# Mutating an antibody Fv against a Thiotrichales nucleotidyltransferase domain

The surface covered by this antibody consisted of two helical stretches, the loop after the second, and the N-terminus of a polymerase beta nucleotidyltransferase domain-containing protein from Thiotrichales.

Target sequence: MMNTETILTQLKQFKQQYAQQYHLKSLGIFGSHARHQATSSSDIDIFFETDTPNLLTTARLQQELTELLHCRVDLIRLRPSMNPKLKAHIISEAIYV

Starting Fv: VH: EVQLVQSGAEVKKPGASVKVSCKASGYTFTSAIIHWVRQAPGQGLEWMGRIFFVDGGTNYAQKFQGRVTMTRDTSISTAYMELSRLRSDDTAVYYCARETLAYWGQGTLVTVSS VL: QSVLTQPPSVSEAPRQRVTISCSGSSSNIGSGAVHWYQQLPGKAPKLLIYYNNNRQAGVSDRFSGSKSGTSASLAISGLQSEDEADYYCAARVPGIYTWVFGGGTKLTVL

Folding the sequences together gives this model.
Amino acid sequence: MMNTETILTQLKQFKQQYAQQYHLKSLGIFGSHARHQATSSSDIDIFFETDTPNLLTTARLQQELTELLHCRVDLIRLRPSMNPKLKAHIISEAIYV
Amino acid sequence: EVQLVQSGAEVKKPGASVKVSCKASGYTFTSAIIHWVRQAPGQGLEWMGRIFFVDGGTNYAQKFQGRVTMTRDTSISTAYMELSRLRSDDTAVYYCARETLAYWGQGTLVTVSS
Amino acid sequence: QSVLTQPPSVSEAPRQRVTISCSGSSSNIGSGAVHWYQQLPGKAPKLLIYYNNNRQAGVSDRFSGSKSGTSASLAISGLQSEDEADYYCAARVPGIYTWVFGGGTKLTVL
Repeated sequence: MMNTETILTQLKQFKQQYAQQYHLKSLGIFGSHARHQATSSSDIDIFFETDTPNLLTTARLQQELTELLHCRVDLIRLRPSMNPKLKAHIISEAIYV
Repeated sequence: EVQLVQSGAEVKKPGASVKVSCKASGYTFTSAIIHWVRQAPGQGLEWMGRIFFVDGGTNYAQKFQGRVTMTRDTSISTAYMELSRLRSDDTAVYYCARETLAYWGQGTLVTVSS
Repeated sequence: QSVLTQPPSVSEAPRQRVTISCSGSSSNIGSGAVHWYQQLPGKAPKLLIYYNNNRQAGVSDRFSGSKSGTSASLAISGLQSEDEADYYCAARVPGIYTWVFGGGTKLTVL
């Protein structure tokens, strides 16, 4: 299982290479990996922001990140209209790359 | 527990094309990226390309650009690799693989002989 | 020539330790991660180590990996006859997405 530092390094490199392709305004982690509480069965919780939302692009992004991190990824788009409790939760734990 | 099952061995003449299939079972194929890697007899591994199952997008190794086409059929959880204008040095075992090249098919021998 | 350089062969006695090297460049190993594969005779490759030092599920703890700068190593301790195989290092090259492999190392257990 990759540790949080390795996950962040890989995501930072990914953002540098692919932000334009995936229209990434931001990218980061939250959840158990961001809290340093992940177990070997933990998914990696990832958030991103984009000014150009697109369902196929998001599905492709999820596949790419799952391969990159060799682990199941829970990918969520931060947006103004999302559940405010969920948004506040993500922001409170967020580690941006 | 995840199986990638490939089509059977093929014998081809130079100038022909070959299409190898790779069928996945045991998980939702729609979230997969399928890679193709070949290995000439007695030689090492050579990455050919990948396909995103969700939208059919591809990346091809430069060596194969223009000769390789990767496709998929979501209804039967199957990926395909087609290599055209075959030469004798295309004789190899062709593998499909997924998840950071973690899970591999059994391989498909393609023999190109004049 | 493979982009990643491995010795063509290594050999060692049973129960001993062997190290297989993999040399690359700043554009592959130096900027990313190394993965290691075992290929038994007549079989497809099997992932052993991913991201430098993580063992794949079901892989014995006799296998370990490390990376320093633009070089990486696979170490196998307690050598057994069933460890006889070809071993490949691999890396993903950023930018124009591609994977590169070492030329492979044949391990013989004497």

Antibody residues are marked HC (heavy chain) or LC (light chain) and numbered sequentially along each chain; unmarked residues belong to the target. Initially, the HC lay across the polar helix face of R60, Q63, E64 and E67, while the LC reached the N-terminal region, E67, L68 and H70.

All structures and outcomes were computed rather than measured, with each effect judged by comparing predicted interfaces. Every round mutated the best design so far, called the reference.

## Round 1: HC G57→Q/E99→Y

HC G57→Q/E99→Y was predicted to be neutral and was not kept. In CDR-H2, glutamine rested against R60, which glycine had only grazed. In CDR-H3, tyrosine met T66, whereas glutamate had brushed H70. Losses elsewhere, including the HC R50 salt bridge to E67, may have offset these gains.

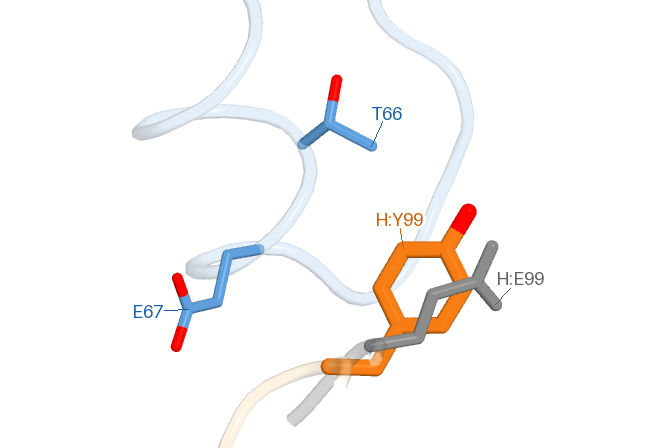
HC E99→Y near T66 and E67, with the old side chain gray, the new one orange and target residues blue. Each close-up shows one of several predicted models, with close polar atoms joined by dashes; some don't hold up in repeat predictions, and the text doesn't count them.

## Round 2: HC S31→K/LC Y97→D

The design with HC S31→K/LC Y97→D ranked lower. The CDR-H1 lysine made fuller contact with Q63 than serine had. In CDR-L3, aspartate traded tyrosine's hydrogen bond to E67 for one to Y18 and placed negative charge near E64. Repulsion was a plausible cause, although neither mutation was tested alone.

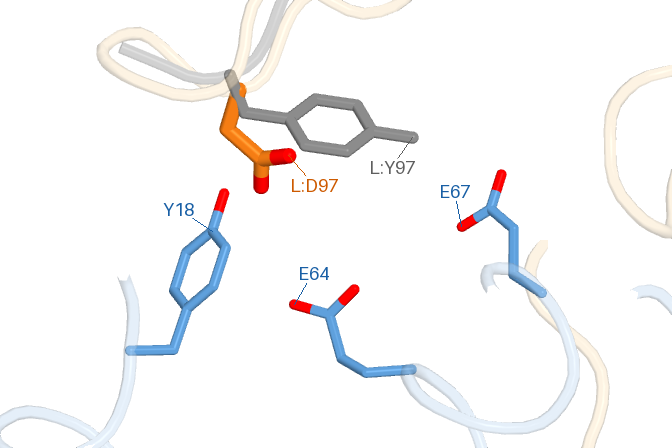
LC Y97→D with target Y18, E64 and E67.

## Round 3: HC H35→Y/T58→W

HC H35→Y/T58→W ranked far worse. The CDR-H1 histidine had lain against E67 and hydrogen-bonded to it, while the CDR-H2 threonine had no consistent contact. The mutant could not be placed reliably on the target, so crowding by either larger ring remained a guess.

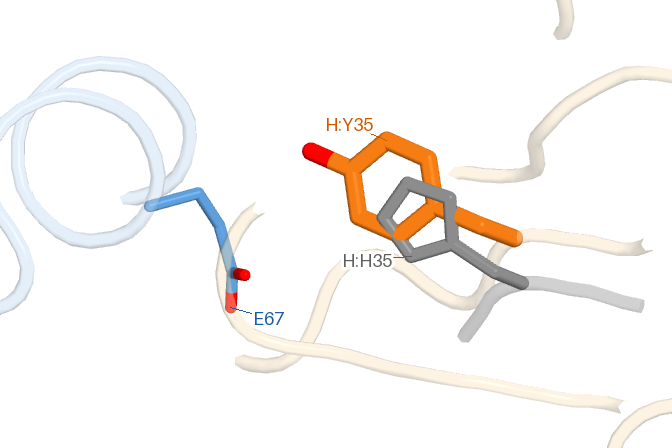
HC H35→Y beside target E67.

## Round 4: HC E99→R

HC E99→R left the ranking about level and was set aside. Arginine skimmed T66, E67 and R72 as well as H70, but the reversed charge formed no salt bridge. The HC T100 backbone gained a hydrogen bond to E67, while HC R50 and LC Y97 lost their links to it.

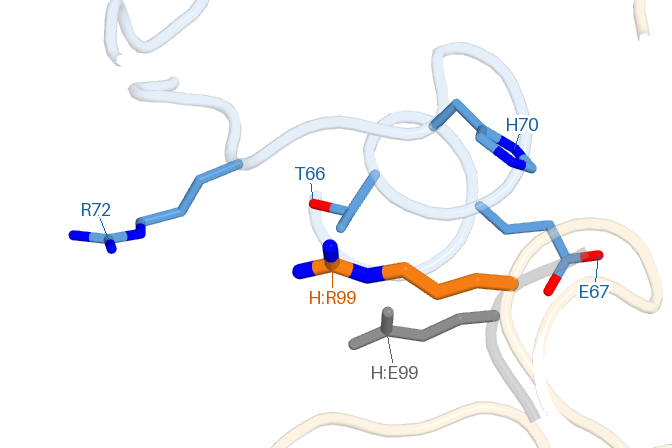
HC E99→R among target T66, E67, H70 and R72.

## Round 5: LC A33→D

LC A33→D was expected neither to help nor to hurt, leaving the reference unchanged. Aspartate gave this previously unengaged CDR-L1 position a hydrogen bond to Q10. However, bonds from LC S31 to Q13 and LC Y50 to M1 disappeared, suggesting an even exchange.

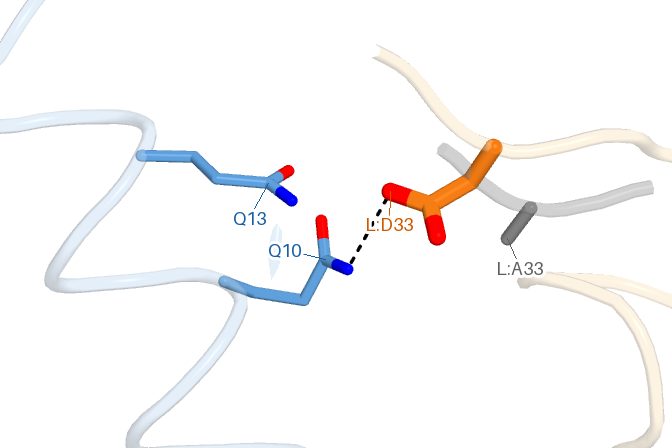
LC A33→D near target Q10 and Q13.

## Round 6: HC G57→F

HC G57→F was predicted to bind better and became the reference. Phenylalanine lay against R60, which glycine had scarcely reached, while HC D55 gave up its packing there. HC F52 added contact with Q63, and the LC G95 backbone bonded to Y18.

An aromatic face suits arginine's flat, charged tip and aliphatic stem. It may have covered R60 better than the glutamine of round 1, although that came with a second mutation.

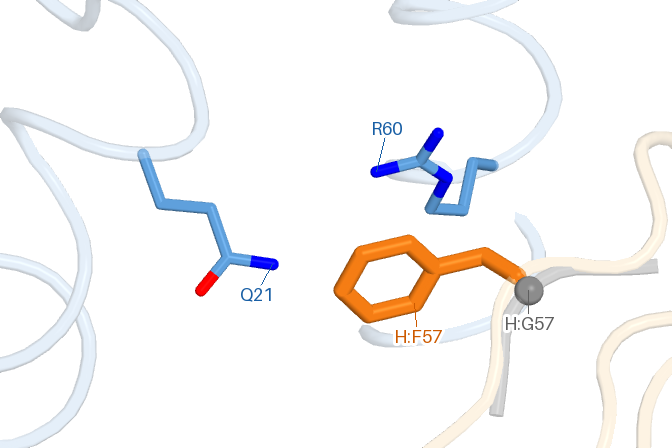
HC G57→F with target Q21 and R60.

## Round 7: LC R92→W

With LC R92→W, the design ranked worse. The CDR-L3 arginine had only grazed L68, and tryptophan did no more at Y18. LC Y97 gained a hydrogen bond to Q21, but HC R50 lost its bridge to E67, HC V54 its packing against R60, and LC G95 a backbone bond to Q17. The cost therefore seemed indirect.

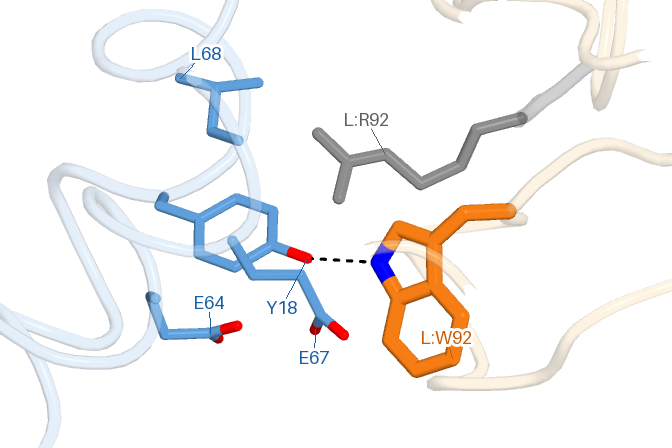
LC R92→W with target Y18, E64, E67 and L68.

## Round 8: HC E99→R/T100→L

HC E99→R/T100→L ranked higher and was carried forward. Both new CDR-H3 side chains settled against H70, joined by HC Y103. Leucine gave up threonine's side-chain hydrogen bonds to E67 and H70, but its backbone still bonded to E67. HC R50 and LC Y97 lost their polar links to that glutamate.

The arginine alone had been neutral on an earlier reference, which pointed to leucine or the combination. Enclosing the H70 ring may have outweighed the lost bonds.

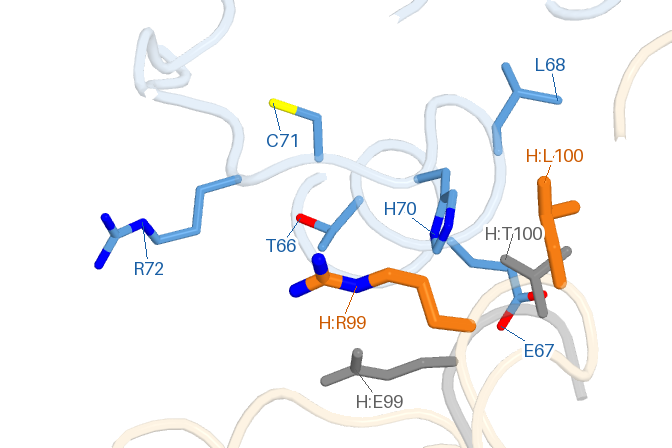
HC E99→R/T100→L around target T66, E67, L68 and H70.

## Round 9: HC S31→N

The prediction for HC S31→N was neutral, so serine stayed. Asparagine kept this CDR-H1 position against Q63 but lost the backbone hydrogen bond to it, which apparently contributed little.

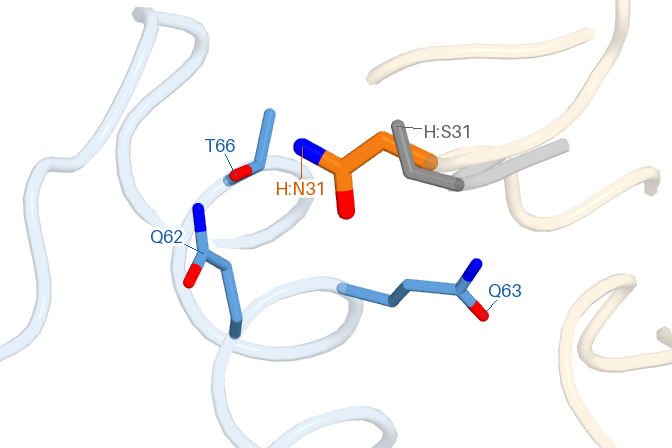
HC S31→N near target Q62, Q63 and T66.

## Round 10: HC L100→R/LC P94→Y

HC L100→R/LC P94→Y was predicted to be strongly deleterious. Arginine retained the backbone bond to E67 but leaned on that residue instead of H70, and HC Y103 also left H70. In CDR-L3, tyrosine contacted Q17 as proline had. Uncovering H70 may have cost more than a restored HC R50 bridge to E67 returned, though the tyrosine could have contributed.

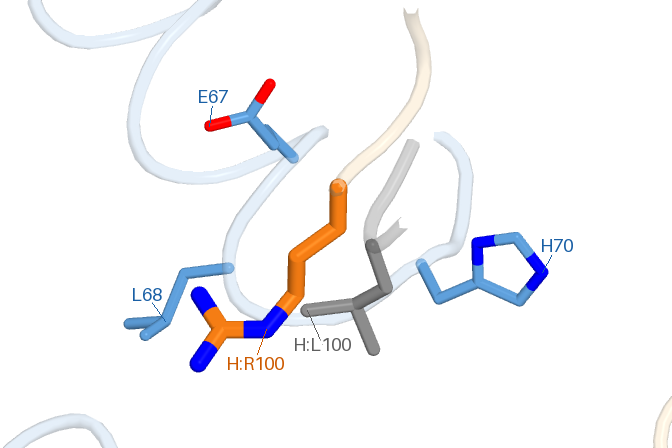
HC L100→R with target E67, L68 and H70.

## Round 11: HC F52→Y/L100→F

HC F52→Y/L100→F ranked far below the reference. The CDR-H2 tyrosine stayed against R60 but exchanged packing with Q63 and E64 for a hydrogen bond to E64. In CDR-H3, phenylalanine lay against E67 rather than H70. Hydrophobicity without leucine's shape may have been insufficient, but the two effects could not be separated.

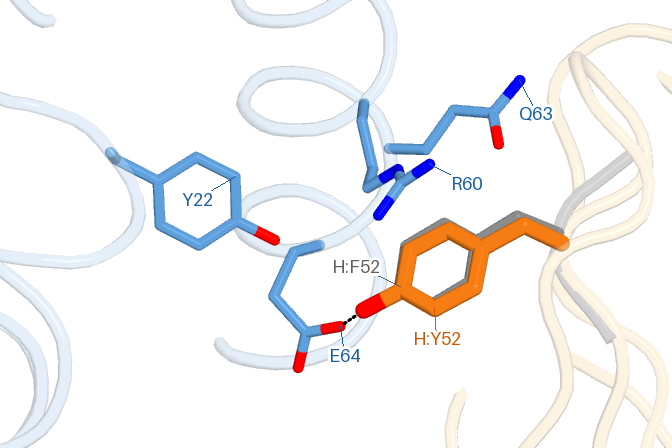
HC F52→Y among target Y22, R60, Q63 and E64.

## Round 12: HC F53→M/LC S31→Q

HC F53→M/LC S31→Q ranked about the same and was not adopted. Before and after, the CDR-H2 position only brushed Q63 and the CDR-L1 position Q13, so both were probably too peripheral to matter. LC P94 lost its contact with Q17 at no evident cost.

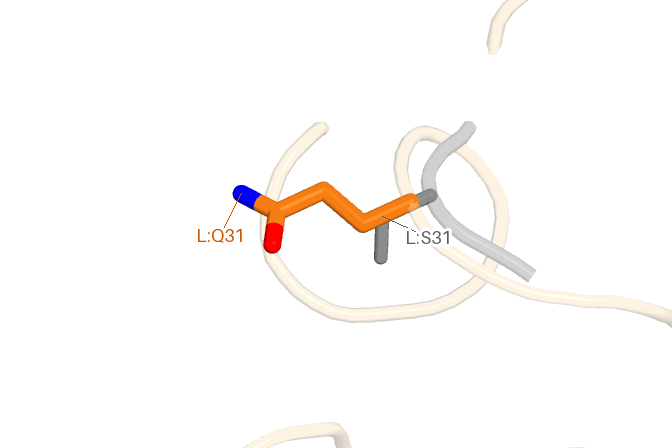
LC S31→Q, with no target residue near enough to draw.

## Round 13: HC R99→Y/LC Q56→E

HC R99→Y/LC Q56→E was predicted to be beneficial and became the reference. Where arginine had simply rested on H70, tyrosine spanned T66 and H70, hydrogen-bonded to the main chain of H70 and C71, and bonded to E67 through its own backbone. The CDR-L2 glutamate kept glutamine's hydrogen bond to H70 and added close packing. HC F29 gained contact with T66 and R72, and HC A32 with Q63, while HC Y103 left H70.

A ring with a hydroxyl plausibly suited this helix end, where backbone groups become accessible. Yet the same tyrosine belonged to a neutral pair in round 1, so the gain may have depended on its new neighbours or on the glutamate.

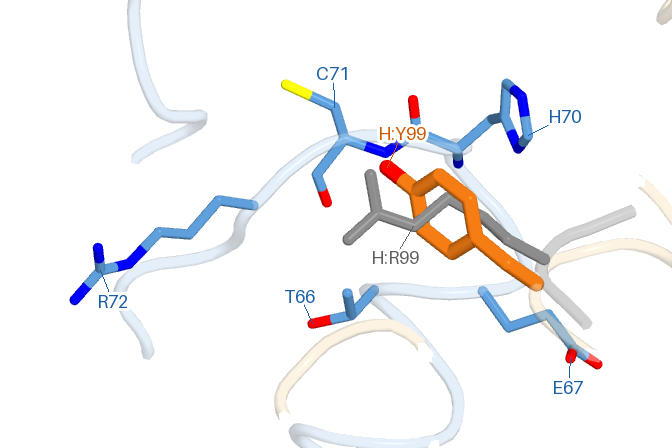
HC R99→Y with target T66, E67, H70, C71 and R72.

## Round 14: HC Y27→L/L100→P

HC Y27→L/L100→P was expected to hurt severely. Neither residue at the CDR-H1 position steadily touched the target. Proline stayed against H70 but, having no amide hydrogen, lost the backbone bond to E67. The contacts of HC F29 and HC A32 also vanished, so a disturbed CDR-H1 could have shared the blame.

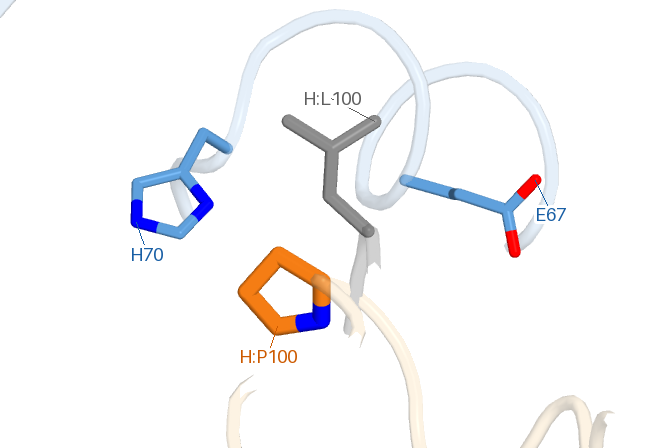
HC L100→P beside target E67 and H70.

## Round 15: HC R50→L

HC R50→L was predicted to bind far worse. This CDR-H2 arginine had formed a salt bridge with E64, which the shorter, uncharged leucine could not supply. No dependable model of the complex emerged, but the result suggested that this acidic patch needed a positive partner.

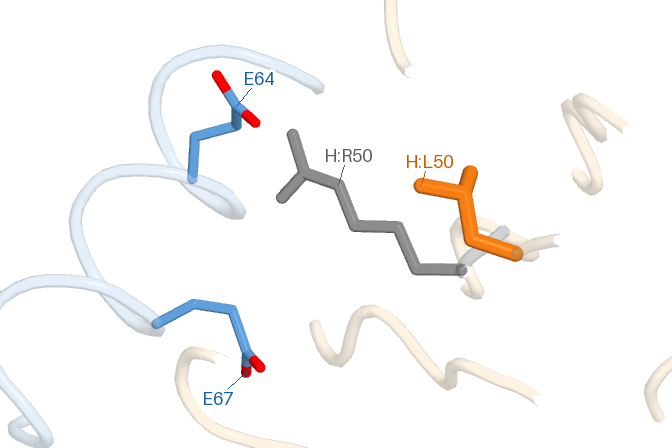
HC R50→L near target E64 and E67.

## Round 16: HC Y99→R/LC E56→P

HC Y99→R/LC E56→P ranked much lower. Arginine still engaged H70 but lacked tyrosine's links to T66, E67 and C71, while proline lost glutamate's hold on H70. HC F29 and HC A32 lost their packing too. This supported the importance of the two positions together without separating their roles.

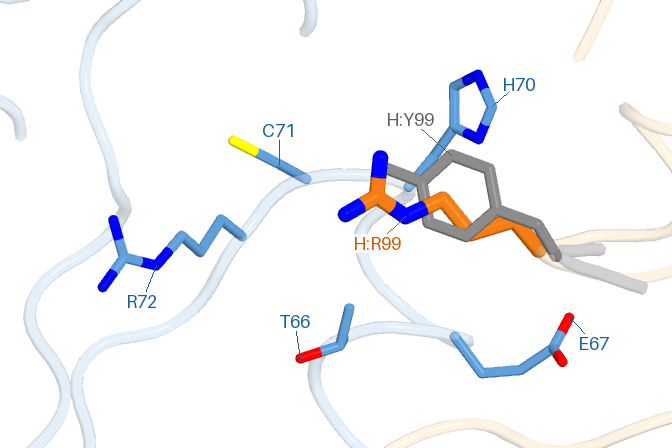
HC Y99→R with target T66, E67, H70, C71 and R72.

## The design with HC G57→F/E99→Y/T100→L/LC Q56→E

The best design came from round 13 and included the mutations kept in rounds 6 and 8. It ranked far higher than the start, and its interface was predicted with confidence.

Final Fv: VH: EVQLVQSGAEVKKPGASVKVSCKASGYTFTSAIIHWVRQAPGQGLEWMGRIFFVDGFTNYAQKFQGRVTMTRDTSISTAYMELSRLRSDDTAVYYCARYLLAYWGQGTLVTVSS VL: QSVLTQPPSVSEAPRQRVTISCSGSSSNIGSGAVHWYQQLPGKAPKLLIYYNNNREAGVSDRFSGSKSGTSASLAISGLQSEDEADYYCAARVPGIYTWVFGGGTKLTVL

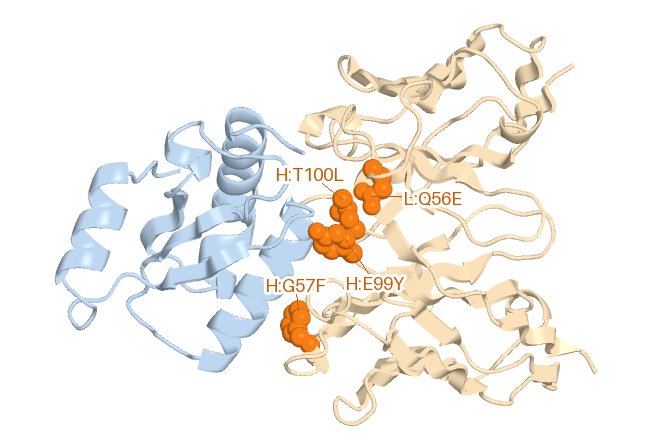
The final complex, with the target pale blue, the binder pale orange and the mutated side chains as orange spheres.

## What this target wants from a binder

Along the helix, the predictions favored complementary charges flanked by packing. R60 paired with HC D55 and was covered by HC F52, HC V54 and the aromatic HC F57. E64 paired with the positive HC R50, and E67 took hydrogen bonds from HC H35 and the HC L100 backbone.

Around H70, they favored the combination of aliphatic HC L100, aromatic, hydrogen-bonding HC Y99 and acidic LC E56. Nearby, the tyrosines LC Y50 and LC Y51 covered the N-terminus and helix end, though neither was varied.

The predictions argued most directly against leucine in place of HC R50 and tryptophan in place of LC R92. Paired mutations also cautioned against enlarging HC H35, placing an acid near E64, replacing HC L100 with arginine, phenylalanine or proline, and stripping contacts from the H70 loop. A new hydrogen bond did not guarantee a higher rank; every favored step added packing around R60 or H70.